Computed effects of successive mutations in a 63-residue minibinder against a PqqD family protein

The target was a PqqD family protein from Caldicellulosiruptor; the sequence used may be one domain of it. PqqD proteins are best known as small peptide-binding partners in the biosynthesis of the cofactor PQQ. Every structure and every binding outcome below was computed, and no measured affinity stands behind any of them.

Target sequence: MPKYKQVKVDYRIFKNGYLFSNGIALNKTAFEIWECCREPVDENIIVKKFFEKYMPQSDEDKKMIIEDIKNCLNLLIEGNLIERIGK

Starting binder sequence: MSEDEFVLRAIPAGLRLDRIEARRKGESEEDVEKEVEEFLEEAKELAKKLGKVRVVIEYSSEQ

In silico complex, binder last:
């Protein structure tokens, strides 16, 4: 069960987003996913938080949330804003 | 190569989910799209101020 943990990268806030010192800008939702990773966390915990926020009413909407979180986590890894721990 | 020639990567996440939530709450989906446009325009302005050569936009989901 892989866990994800933030990489320590400074950022500054602008009106609708967050600019990290390594040249990556996150909107509010991407930043929220990054914040979930302050301590090592598995994907299922992030999914639970987002189910509580978005209150999906169908299995298709639940699947959509899971896929979007997975894809965002991969983008954050590619951007060196989080790292995969474990194995 | 100069360290000043960095690409700015913009990651707007949760667009489909925000649309679903707006629809469920009776809010405008156009506001979700406008928010994304404002984020991207602000990121482009910041890239210019920082001397970035280009902006790459990376979506977490299909548009």

The target site combined a strand edge (Gly23 to Leu26), a neighbouring strand and turn (Arg12 to Leu19), and a helical face running from Phe50 and Tyr54 through Asp61, Met64, Ile65 and Asp68 to Asn71, Cys72 and Leu75. It was therefore largely greasy, with acidic residues at Asp61 and Asp68.

In the starting design, binder strand 1 paired through its backbone with the target's edge strand at Arg9 and Ile11. Binder helix 2 lay on the target's helical face through Arg16, Leu17, Ile20, Glu21 and Arg24. Binder helix 3 covered target Phe14 and Asn16 with Phe39, Glu42 and Leu46, and the C-terminal segment reached target Leu75, Asn71 and Cys72 through Glu58 and Ser60. Each design below was compared with the running best, and its mutations were carried forward only where stated.

1. Pro12Leu/Ala43Val/Ser60Leu. Predicted binding of the target by this binder after the three mutations deteriorated, and the starting design remained the running best. In the binder, Ser60 had made a backbone hydrogen bond to target Asn71 and contacted Asn71 and Cys72; Leu60 kept the contacts but lost the bond. Leu12 gained contact with target Asn27, while Val43 still only grazed the target. The bulkier residue at 60 may have displaced the loop, though the mutations were not separated.

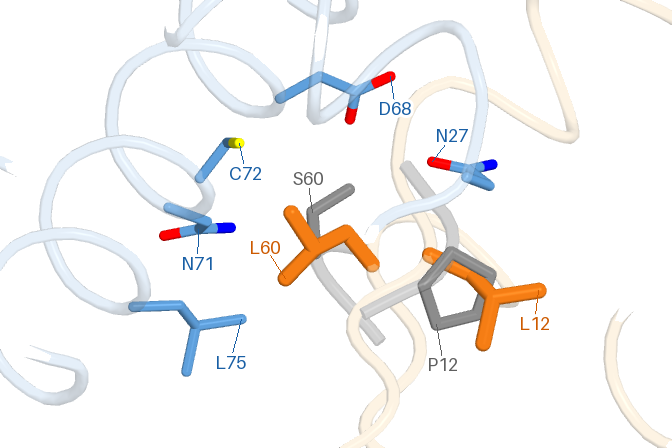
Close-up of Ser60Leu and Pro12Leu, with the old side chains in gray, the new ones in orange and target residues including Asn27, Asn71, Cys72 and Leu75 in blue. Here and below, any dashes link polar atoms that lie close in one sampled model; the description keeps to bonds found in a majority of the models.

2. Ala13Gly/Arg16Met. Predicted binding strength for this variant seemed far higher than for the starting design, and both mutations were carried forward. Binder Ala13 had touched target Thr29, Ala30 and Cys72; Gly13 gave up those contacts but kept its backbone hydrogen bond to Asn27. Met16 lost arginine's salt bridge with target Asp68, yet the backbone of residues 15, 16 and 17 now bonded to Asp68. Glycine's small size may have let the chain settle closer, but the two mutations were tested together.

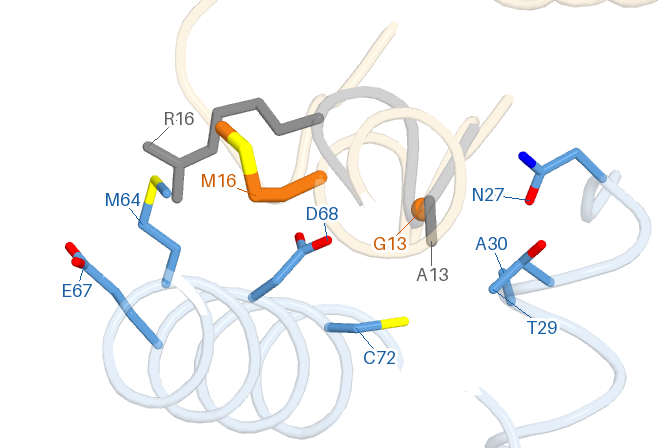
Close-up of Ala13Gly and Arg16Met beside target residues Asn27, Thr29, Ala30, Met64, Asp68 and Cys72.

3. Pro12Val/Met16Arg/Ile20Leu/Glu58Tyr. The interface with the target after these mutations was predicted to be plausibly more stable, and all four were carried forward, restoring arginine at position 16. Arg16 kept the contacts and backbone bond that Met16 had made. Leu20 contacted target Pro56 and Asp61, where Ile20 had contacted Asp61 and Ile65. At position 58, tyrosine kept the contact with target Leu75 and removed a negative charge from near target Glu78, a plausible source of relief. The share of each mutation is unknown.

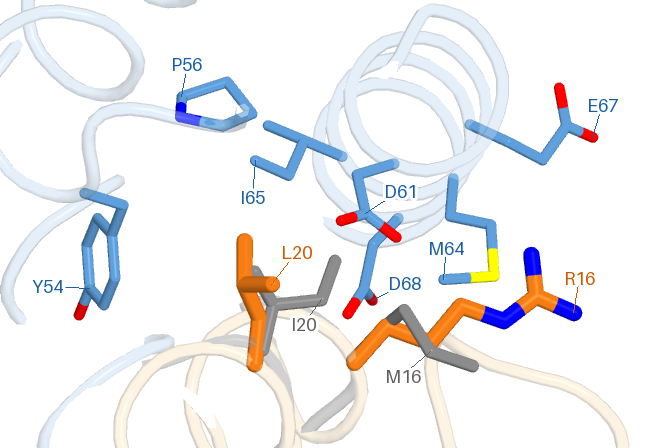
Close-up of Met16Arg and Ile20Leu near target residues Pro56, Asp61, Met64, Ile65 and Asp68.

4. Gly13Arg/Glu21Leu/Ser60Ala. What these mutations did to predicted binding was weaken it severely, and none was kept. Arg13 lost the backbone hydrogen bond to target Asn27, and the neighbouring bond from binder Leu15 to Asp68 also disappeared. Ala60 kept its backbone bond to Asn71 but could not replace the serine's hydrogen bond to Asp68. Leu21 still rested on target Tyr54. The large side chain at 13 may have pushed the backbone away, although the loss at 60 could also have contributed.

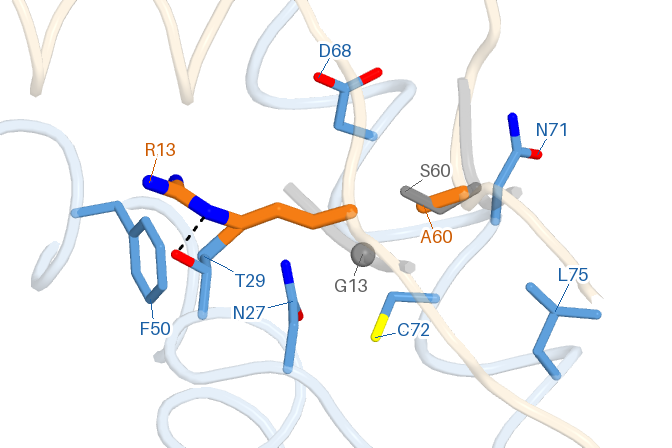
Close-up of Ser60Ala and Gly13Arg near target residues Asn27, Thr29, Phe50, Asp68, Asn71 and Cys72.

5. Arg9Gln/Val12Ile. Predicted binding held steady versus the running best, which was left unchanged. Position 9 sat in binder strand 1, and glutamine kept both backbone hydrogen bonds, to target Gly23 and Ala25. Ile12, like Val12, only brushed Asn27. Strand pairing relies on the backbone, which may be why the arginine side chain could be exchanged at little predicted cost.

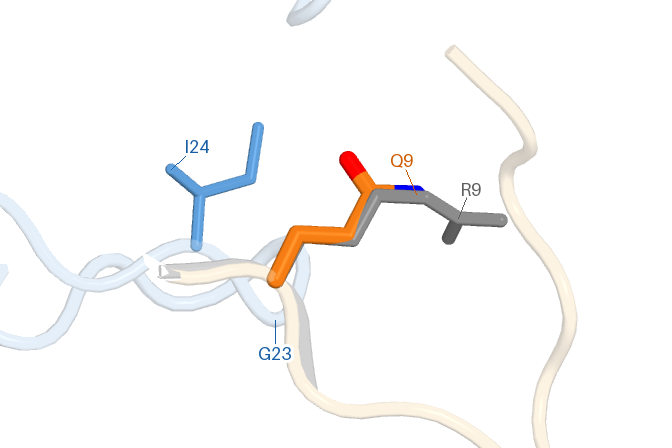
Close-up of Arg9Gln beside target residues Gly23 and Ile24.

6. Ala10Leu/Arg23Tyr/Arg24Tyr/Glu42Phe. Predicted binding of the target by this binder after the four mutations deteriorated sharply, and they were dropped. On binder helix 3, Glu42 had hydrogen-bonded to the side chain and backbone of target Asn16; Phe42 still touched Phe14 and Asn16 but made neither bond. On helix 2, Tyr24 exchanged contacts at Tyr54 and Met55 for others at Pro56, Gln57 and Asp61, while Tyr23 lost Arg23's slight contact with Asp61. Phenylalanine cannot hydrogen-bond through its side chain, one likely part of the loss.

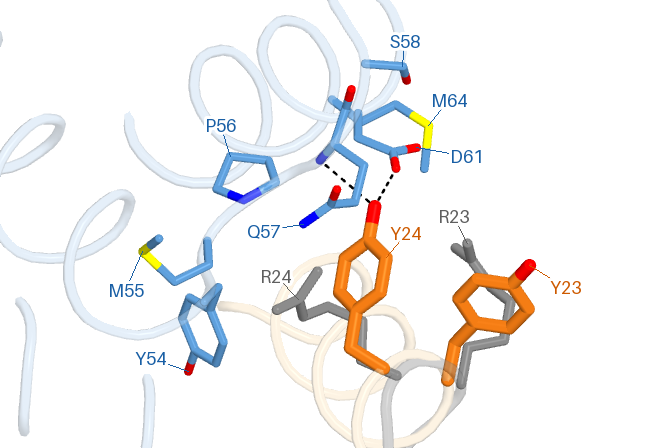
Close-up of Arg24Tyr and Arg23Tyr near target residues Tyr54, Met55, Pro56, Gln57 and Asp61.

7. Val7Ser/Ala10Met/Ser60His. Predicted binding strength for this variant seemed far lower than for the running best, which stood. His60 held no steady contact, whereas Ser60 had bonded to target Asp68 and Asn71 and touched Cys72. The nearby contact between binder Tyr58 and target Leu75 was lost as well. Ser7 and Met10 stayed at the margin, as their predecessors had. Histidine may simply have been too large for the place serine occupied.

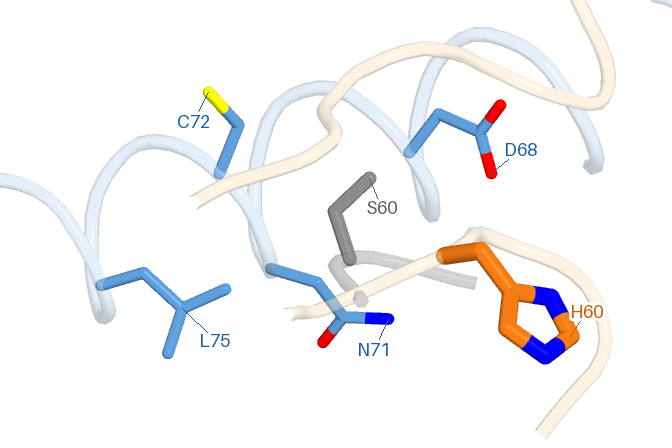
Close-up of Ser60His near target residues Asp68, Asn71, Cys72 and Leu75.

8. Leu8Val/Leu20Phe/Phe39Leu. The interface with the target after these mutations was predicted to be plausibly much less stable, and the running best was retained. Binder Phe39, on helix 3, had covered target Phe14, Asn16, Gly17, Ala25, Leu26 and Asn27; Leu39 reached only Asn16, Gly17 and Asn27. Val8 had weaker contact with Leu19 than Leu8, whereas Phe20 touched more of the helical face. Losing the broad aromatic ring at 39 is a reasonable suspect, but was not tested alone.

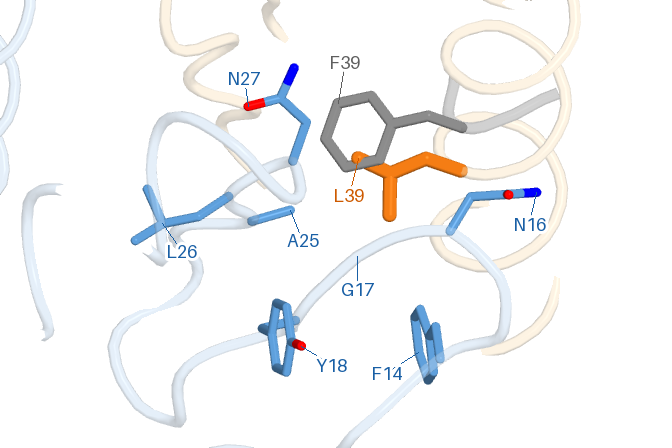
Close-up of Phe39Leu near target residues Phe14, Asn16, Gly17, Ala25, Leu26 and Asn27.

9. Ile11Val/Arg16Lys/Glu21Asn. What these mutations did to predicted binding was leave it about as it was, and the running best did not change. Val11 kept the strand's backbone bonds to target Ala25 and Asn27 and its contacts with Leu26 and Leu75, losing only that with Ile24. Lys16 reproduced the contacts of Arg16, and Asn21 still lay against Tyr54. All three replacements were modest, and two preserved the greasy or positive character of the original, which fits the small effect.

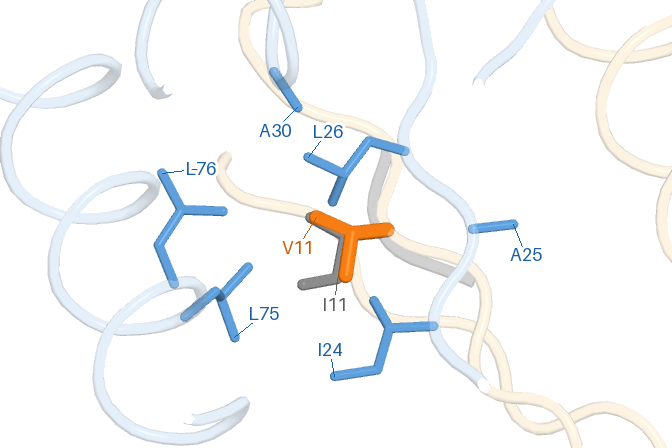
Close-up of Ile11Val near target residues Ile24, Ala25, Leu26 and Leu75.

10. Gly13Leu/Arg23His. Predicted binding deteriorated greatly versus the running best, and neither mutation was kept. Leu13 retained the backbone bond to target Asn27 and gained many greasy contacts, among them Thr29, Ala30, Ile33, Phe50 and Cys72. However, the backbone hydrogen bonds from binder Gly14, Leu15 and Arg16 to Asp68 all vanished, and His23 lost touch with Asp61. The added bulk at 13 probably came at the expense of the close backbone fit beside it.

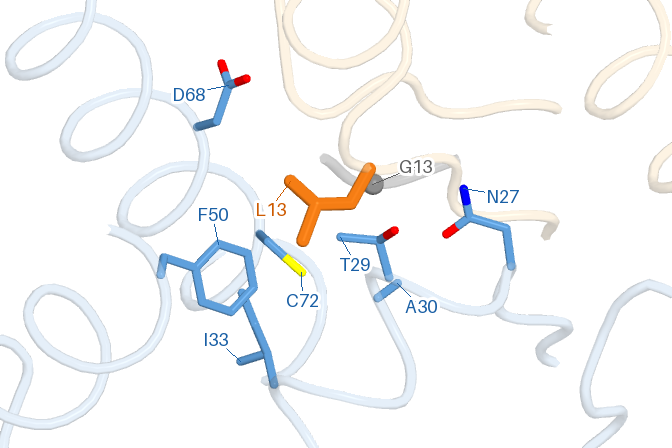
Close-up of Gly13Leu near target residues Asn27, Thr29, Ala30, Ile33, Phe50, Asp68 and Cys72.

11. Glu3Lys/Arg16Leu/Leu20Ile/Arg24Met. Predicted binding of the target by this binder after the four mutations remained comparable, and none was carried forward. Leu16 kept the contacts with target Met64 and Asp68 and the backbone bond to Asp68. Ile20 turned from Pro56 to Ile65, and Met24 gave up Arg24's hydrogen bonds to the backbone of Tyr54 and Met55 for contact with Pro56 and Gln57. Lys3 lost a contact with Asn22. Greasy side chains apparently suited this mostly greasy helical face about as well.

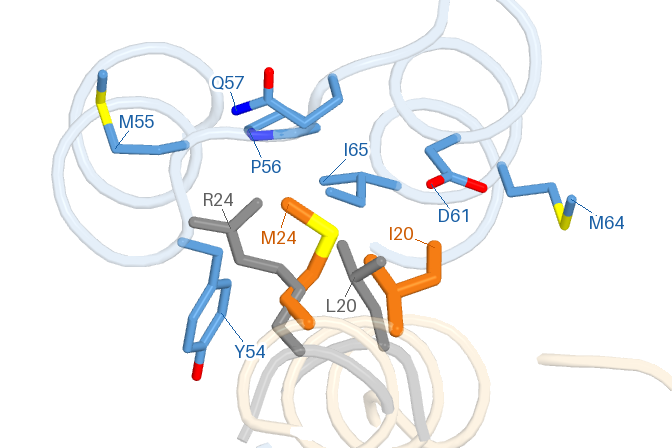
Close-up of Arg24Met and Leu20Ile near target residues Tyr54, Met55, Pro56, Gln57, Asp61 and Ile65.

12. Gly13Ala/Arg24Gln/Glu27Leu/Tyr59Glu. Predicted binding strength for this variant seemed far lower than for the running best, which stayed in place. Ala13 regained contact with target Thr29, Ala30 and Cys72 and kept the bond to Asn27, but the backbone bonds from binder residues 14, 15 and 16 to Asp68 were again missing. Gln24 held one backbone bond, to Tyr54. Positions 27 and 59 had little or no contact either way. Even one added methyl group at 13 may have disturbed the fit, though three other mutations accompanied it.

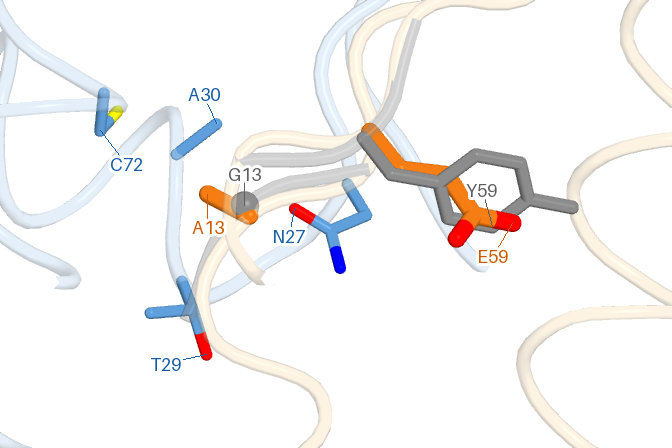
Close-up of Gly13Ala and Tyr59Glu, with target residues Asn27, Thr29, Ala30 and Cys72 drawn.

13. Leu20Asp/Arg24Gln/Ser61Ala. The interface with the target after these mutations was predicted to be plausibly more stable, and all three were carried forward. Asp20 touched target Ile65 but placed a negative charge near Asp61. Gln24 contacted Tyr54 and hydrogen-bonded to the backbone of Met55, and binder Lys25 now also lay on Tyr54. Ala61, like Ser61, barely met Asp68. The contacts do not clearly account for the gain, since the like charges at 20 and 61 would be expected to hinder binding.

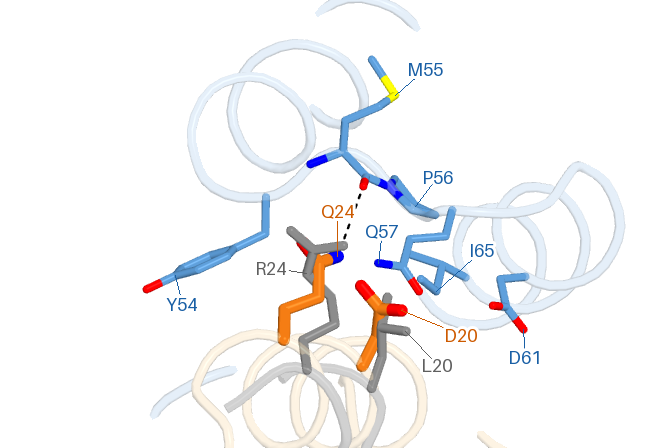
Close-up of Leu20Asp and Arg24Gln near target residues Tyr54, Met55, Pro56, Asp61 and Ile65.

14. Arg16Glu/Phe39Leu/Leu50Met. What these mutations did to predicted binding was weaken it drastically, and they were discarded. The model gave no reliable placement of the binder, so its new contacts could not be compared. In the running best, Arg16 had lain against target Met64, Ile65 and Asp68, and Phe39 had covered the patch from Phe14 to Asn27. Glutamate at 16 would bring a negative charge towards Asp68, a likely source of repulsion, while leucine at 39 offered less surface.

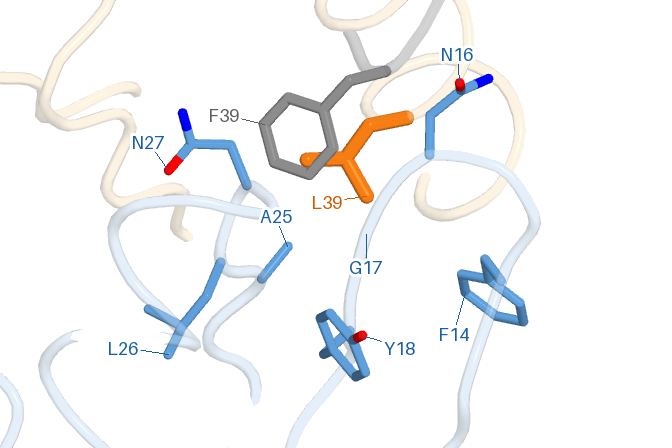
Close-up of Phe39Leu near target residues Phe14, Asn16, Gly17, Ala25, Leu26 and Asn27.

15. Leu8Met/Gly13Tyr/Lys25Ile/Tyr58Met. Predicted binding deteriorated greatly versus the running best, which was kept. Again the binder could not be placed dependably. The residues replaced had touched target Leu19 (Leu8), Tyr54 (Lys25) and Leu75 (Tyr58), and Gly13 had bonded through its backbone to Asn27. Tyrosine is far bulkier than glycine, so crowding at 13 is a plausible contributor, but the other three cannot be excluded.

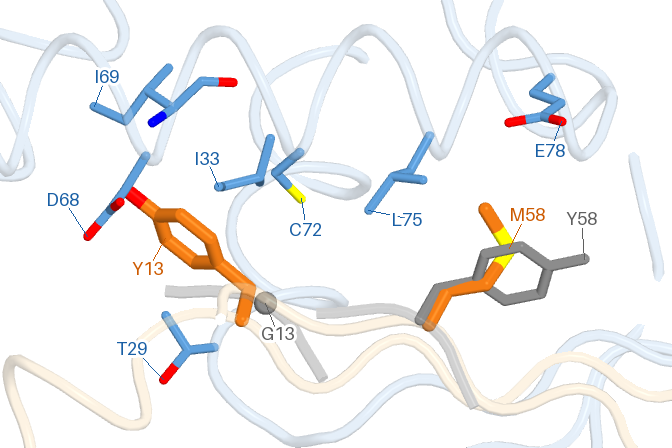
Close-up of Gly13Tyr and Tyr58Met near target residues Thr29, Ile33, Asp68, Cys72, Leu75 and Glu78.

16. Ile11Glu/Leu17Gly. Predicted binding of the target by this binder after the two mutations deteriorated drastically, and the running best was unchanged. Ile11 had sat against target Ile24, Leu26 and Leu75, and Leu17 against Phe50 and Ile65; the altered binder had no trustworthy pose. A charged glutamate is poorly matched to a greasy pocket, and glycine has no side chain to fill one. Either change could have been damaging.

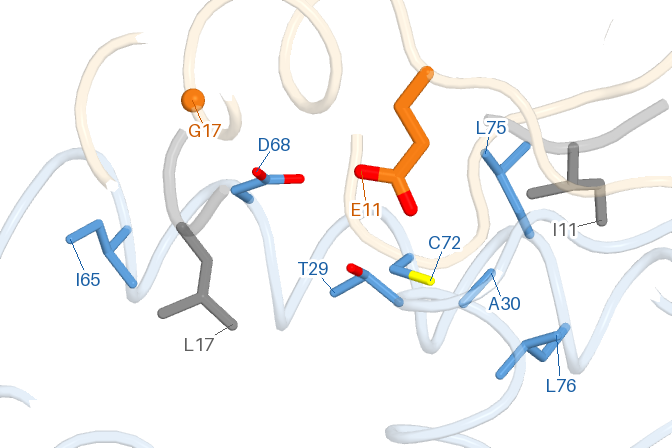
Close-up of Ile11Glu and Leu17Gly, laid onto the earlier design's pose, near target residues Ile65, Asp68, Cys72, Leu75 and Leu76.

17. Glu21Leu/Leu50Pro. Predicted binding strength for this variant seemed lower than for the running best, and neither mutation was kept. Leu21 still rested on target Tyr54, while Pro50 lost the faint contacts Leu50 had made with Arg12 and Leu19. Elsewhere, the backbone bonds from binder Leu15 and Arg16 to Asp68 were gone. Proline is generally unfavourable within a helix, which may have played a part.

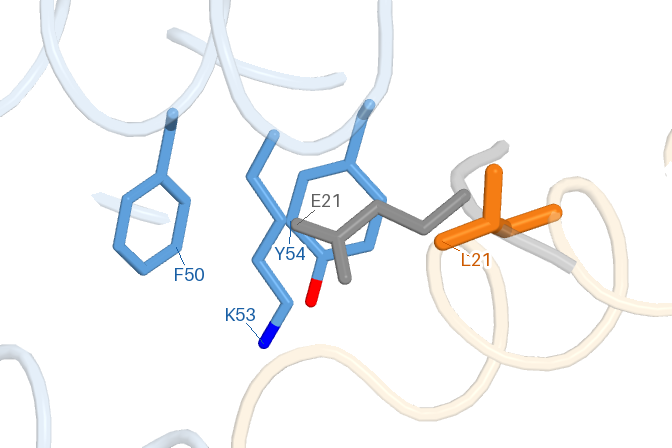
Close-up of Glu21Leu near target residues Phe50, Lys53 and Tyr54.

18. Asp20Glu/Glu21Arg/Glu35Ile/Ala61Pro. The interface with the target after these mutations was predicted to be plausibly far less stable, and all were dropped. Glu20 stayed near Asp61 but lost the contact with Ile65. Arg21 remained on Tyr54, and Ile35 gained contact with Asn16. Binder Arg16 formed salt bridges with target Glu67 and Asp68, but the backbone bonds from Gly14 and Leu15 to Asp68 were lost. The new charge pairs evidently did not compensate in the prediction; which mutation did the harm is unresolved.

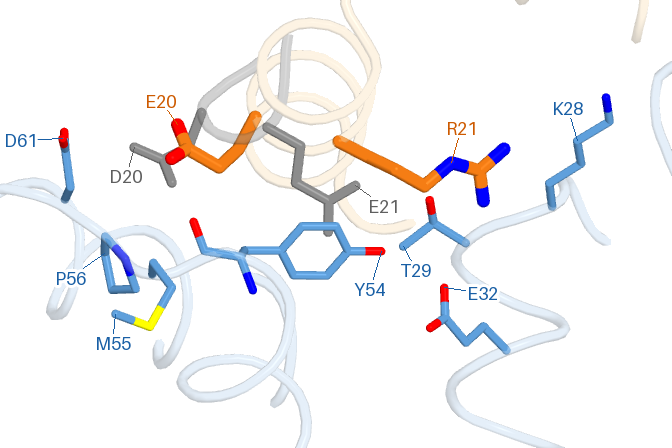
Close-up of Asp20Glu and Glu21Arg near target residues Lys28, Thr29, Tyr54, Met55, Pro56 and Asp61.

19. Leu8Tyr/Leu15Asn. What these mutations did to predicted binding was weaken it greatly, and the running best stood. Tyr8 gave up the contact with target Leu19 and only grazed Gly23. Asn15 lost the backbone hydrogen bond to Asp68, and neighbouring Arg16 lost its own bond and contact there. Tyrosine's larger ring may not have suited the space Leu8 had used, but the pair was not separated.

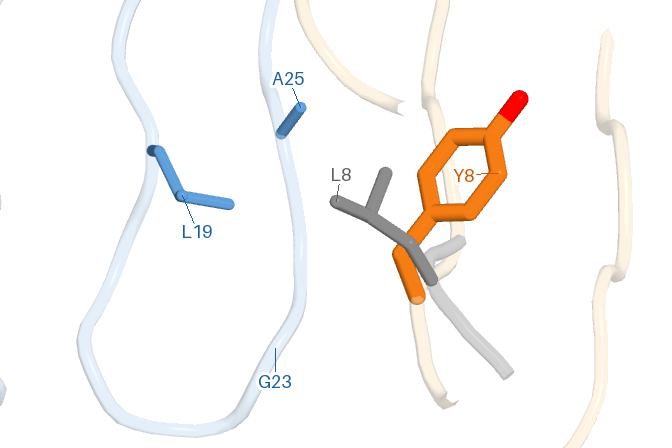
Close-up of Leu8Tyr near target residues Leu19, Gly23 and Ala25.

The overall best was the design reached in paragraph 13, predicted to bind far better than the start. It differed from the start by Pro12Val, Ala13Gly, Ile20Asp, Arg24Gln, Glu58Tyr and Ser61Ala.

Final binder sequence: MSEDEFVLRAIVGGLRLDRDEARQKGESEEDVEKEVEEFLEEAKELAKKLGKVRVVIYYSAEQ

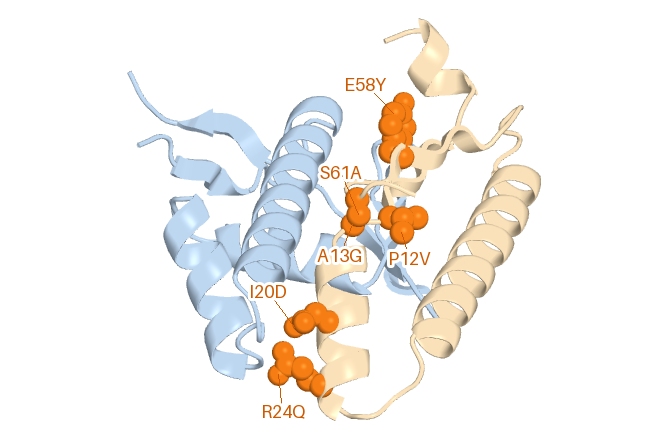
The whole final complex, with the target in pale blue, the binder in pale orange and the side chains that differ from the start as orange spheres.

Taken together, the predictions favored a binder that pairs its first strand with the target's edge strand and keeps a tight turn into helix 2. Position 13 gave the most consistent signal: glycine was present in every gain, while arginine, leucine, alanine and tyrosine each appeared in much weaker designs, always with other mutations. The backbone hydrogen bonds to target Asp68 beside it seemed worth protecting.

Greasy side chains were favored at 11, against target Ile24, Leu26 and Leu75, where valine was tolerated, and at 17, against Phe50 and Ile65. Leucine was the best choice seen at 8. Phenylalanine at 39 should cover the Phe14 to Asn27 patch, and glutamate at 42 should bond to Asn16. A small serine at 60 was favored over leucine, alanine or histidine, and tyrosine at 58 accompanied a gain.

Position 16 accepted arginine, lysine, methionine or leucine, but a negative charge facing Asp68 is best avoided. Position 9 tolerated glutamine, and position 21 asparagine. Position 24 accepted methionine or glutamine in some combinations. Aspartate at 20 came with a gain that its contacts do not explain, so it is a weak basis for a rule. Because nearly all mutations were tested in groups, these lessons are best treated as predictions to be checked one position at a time.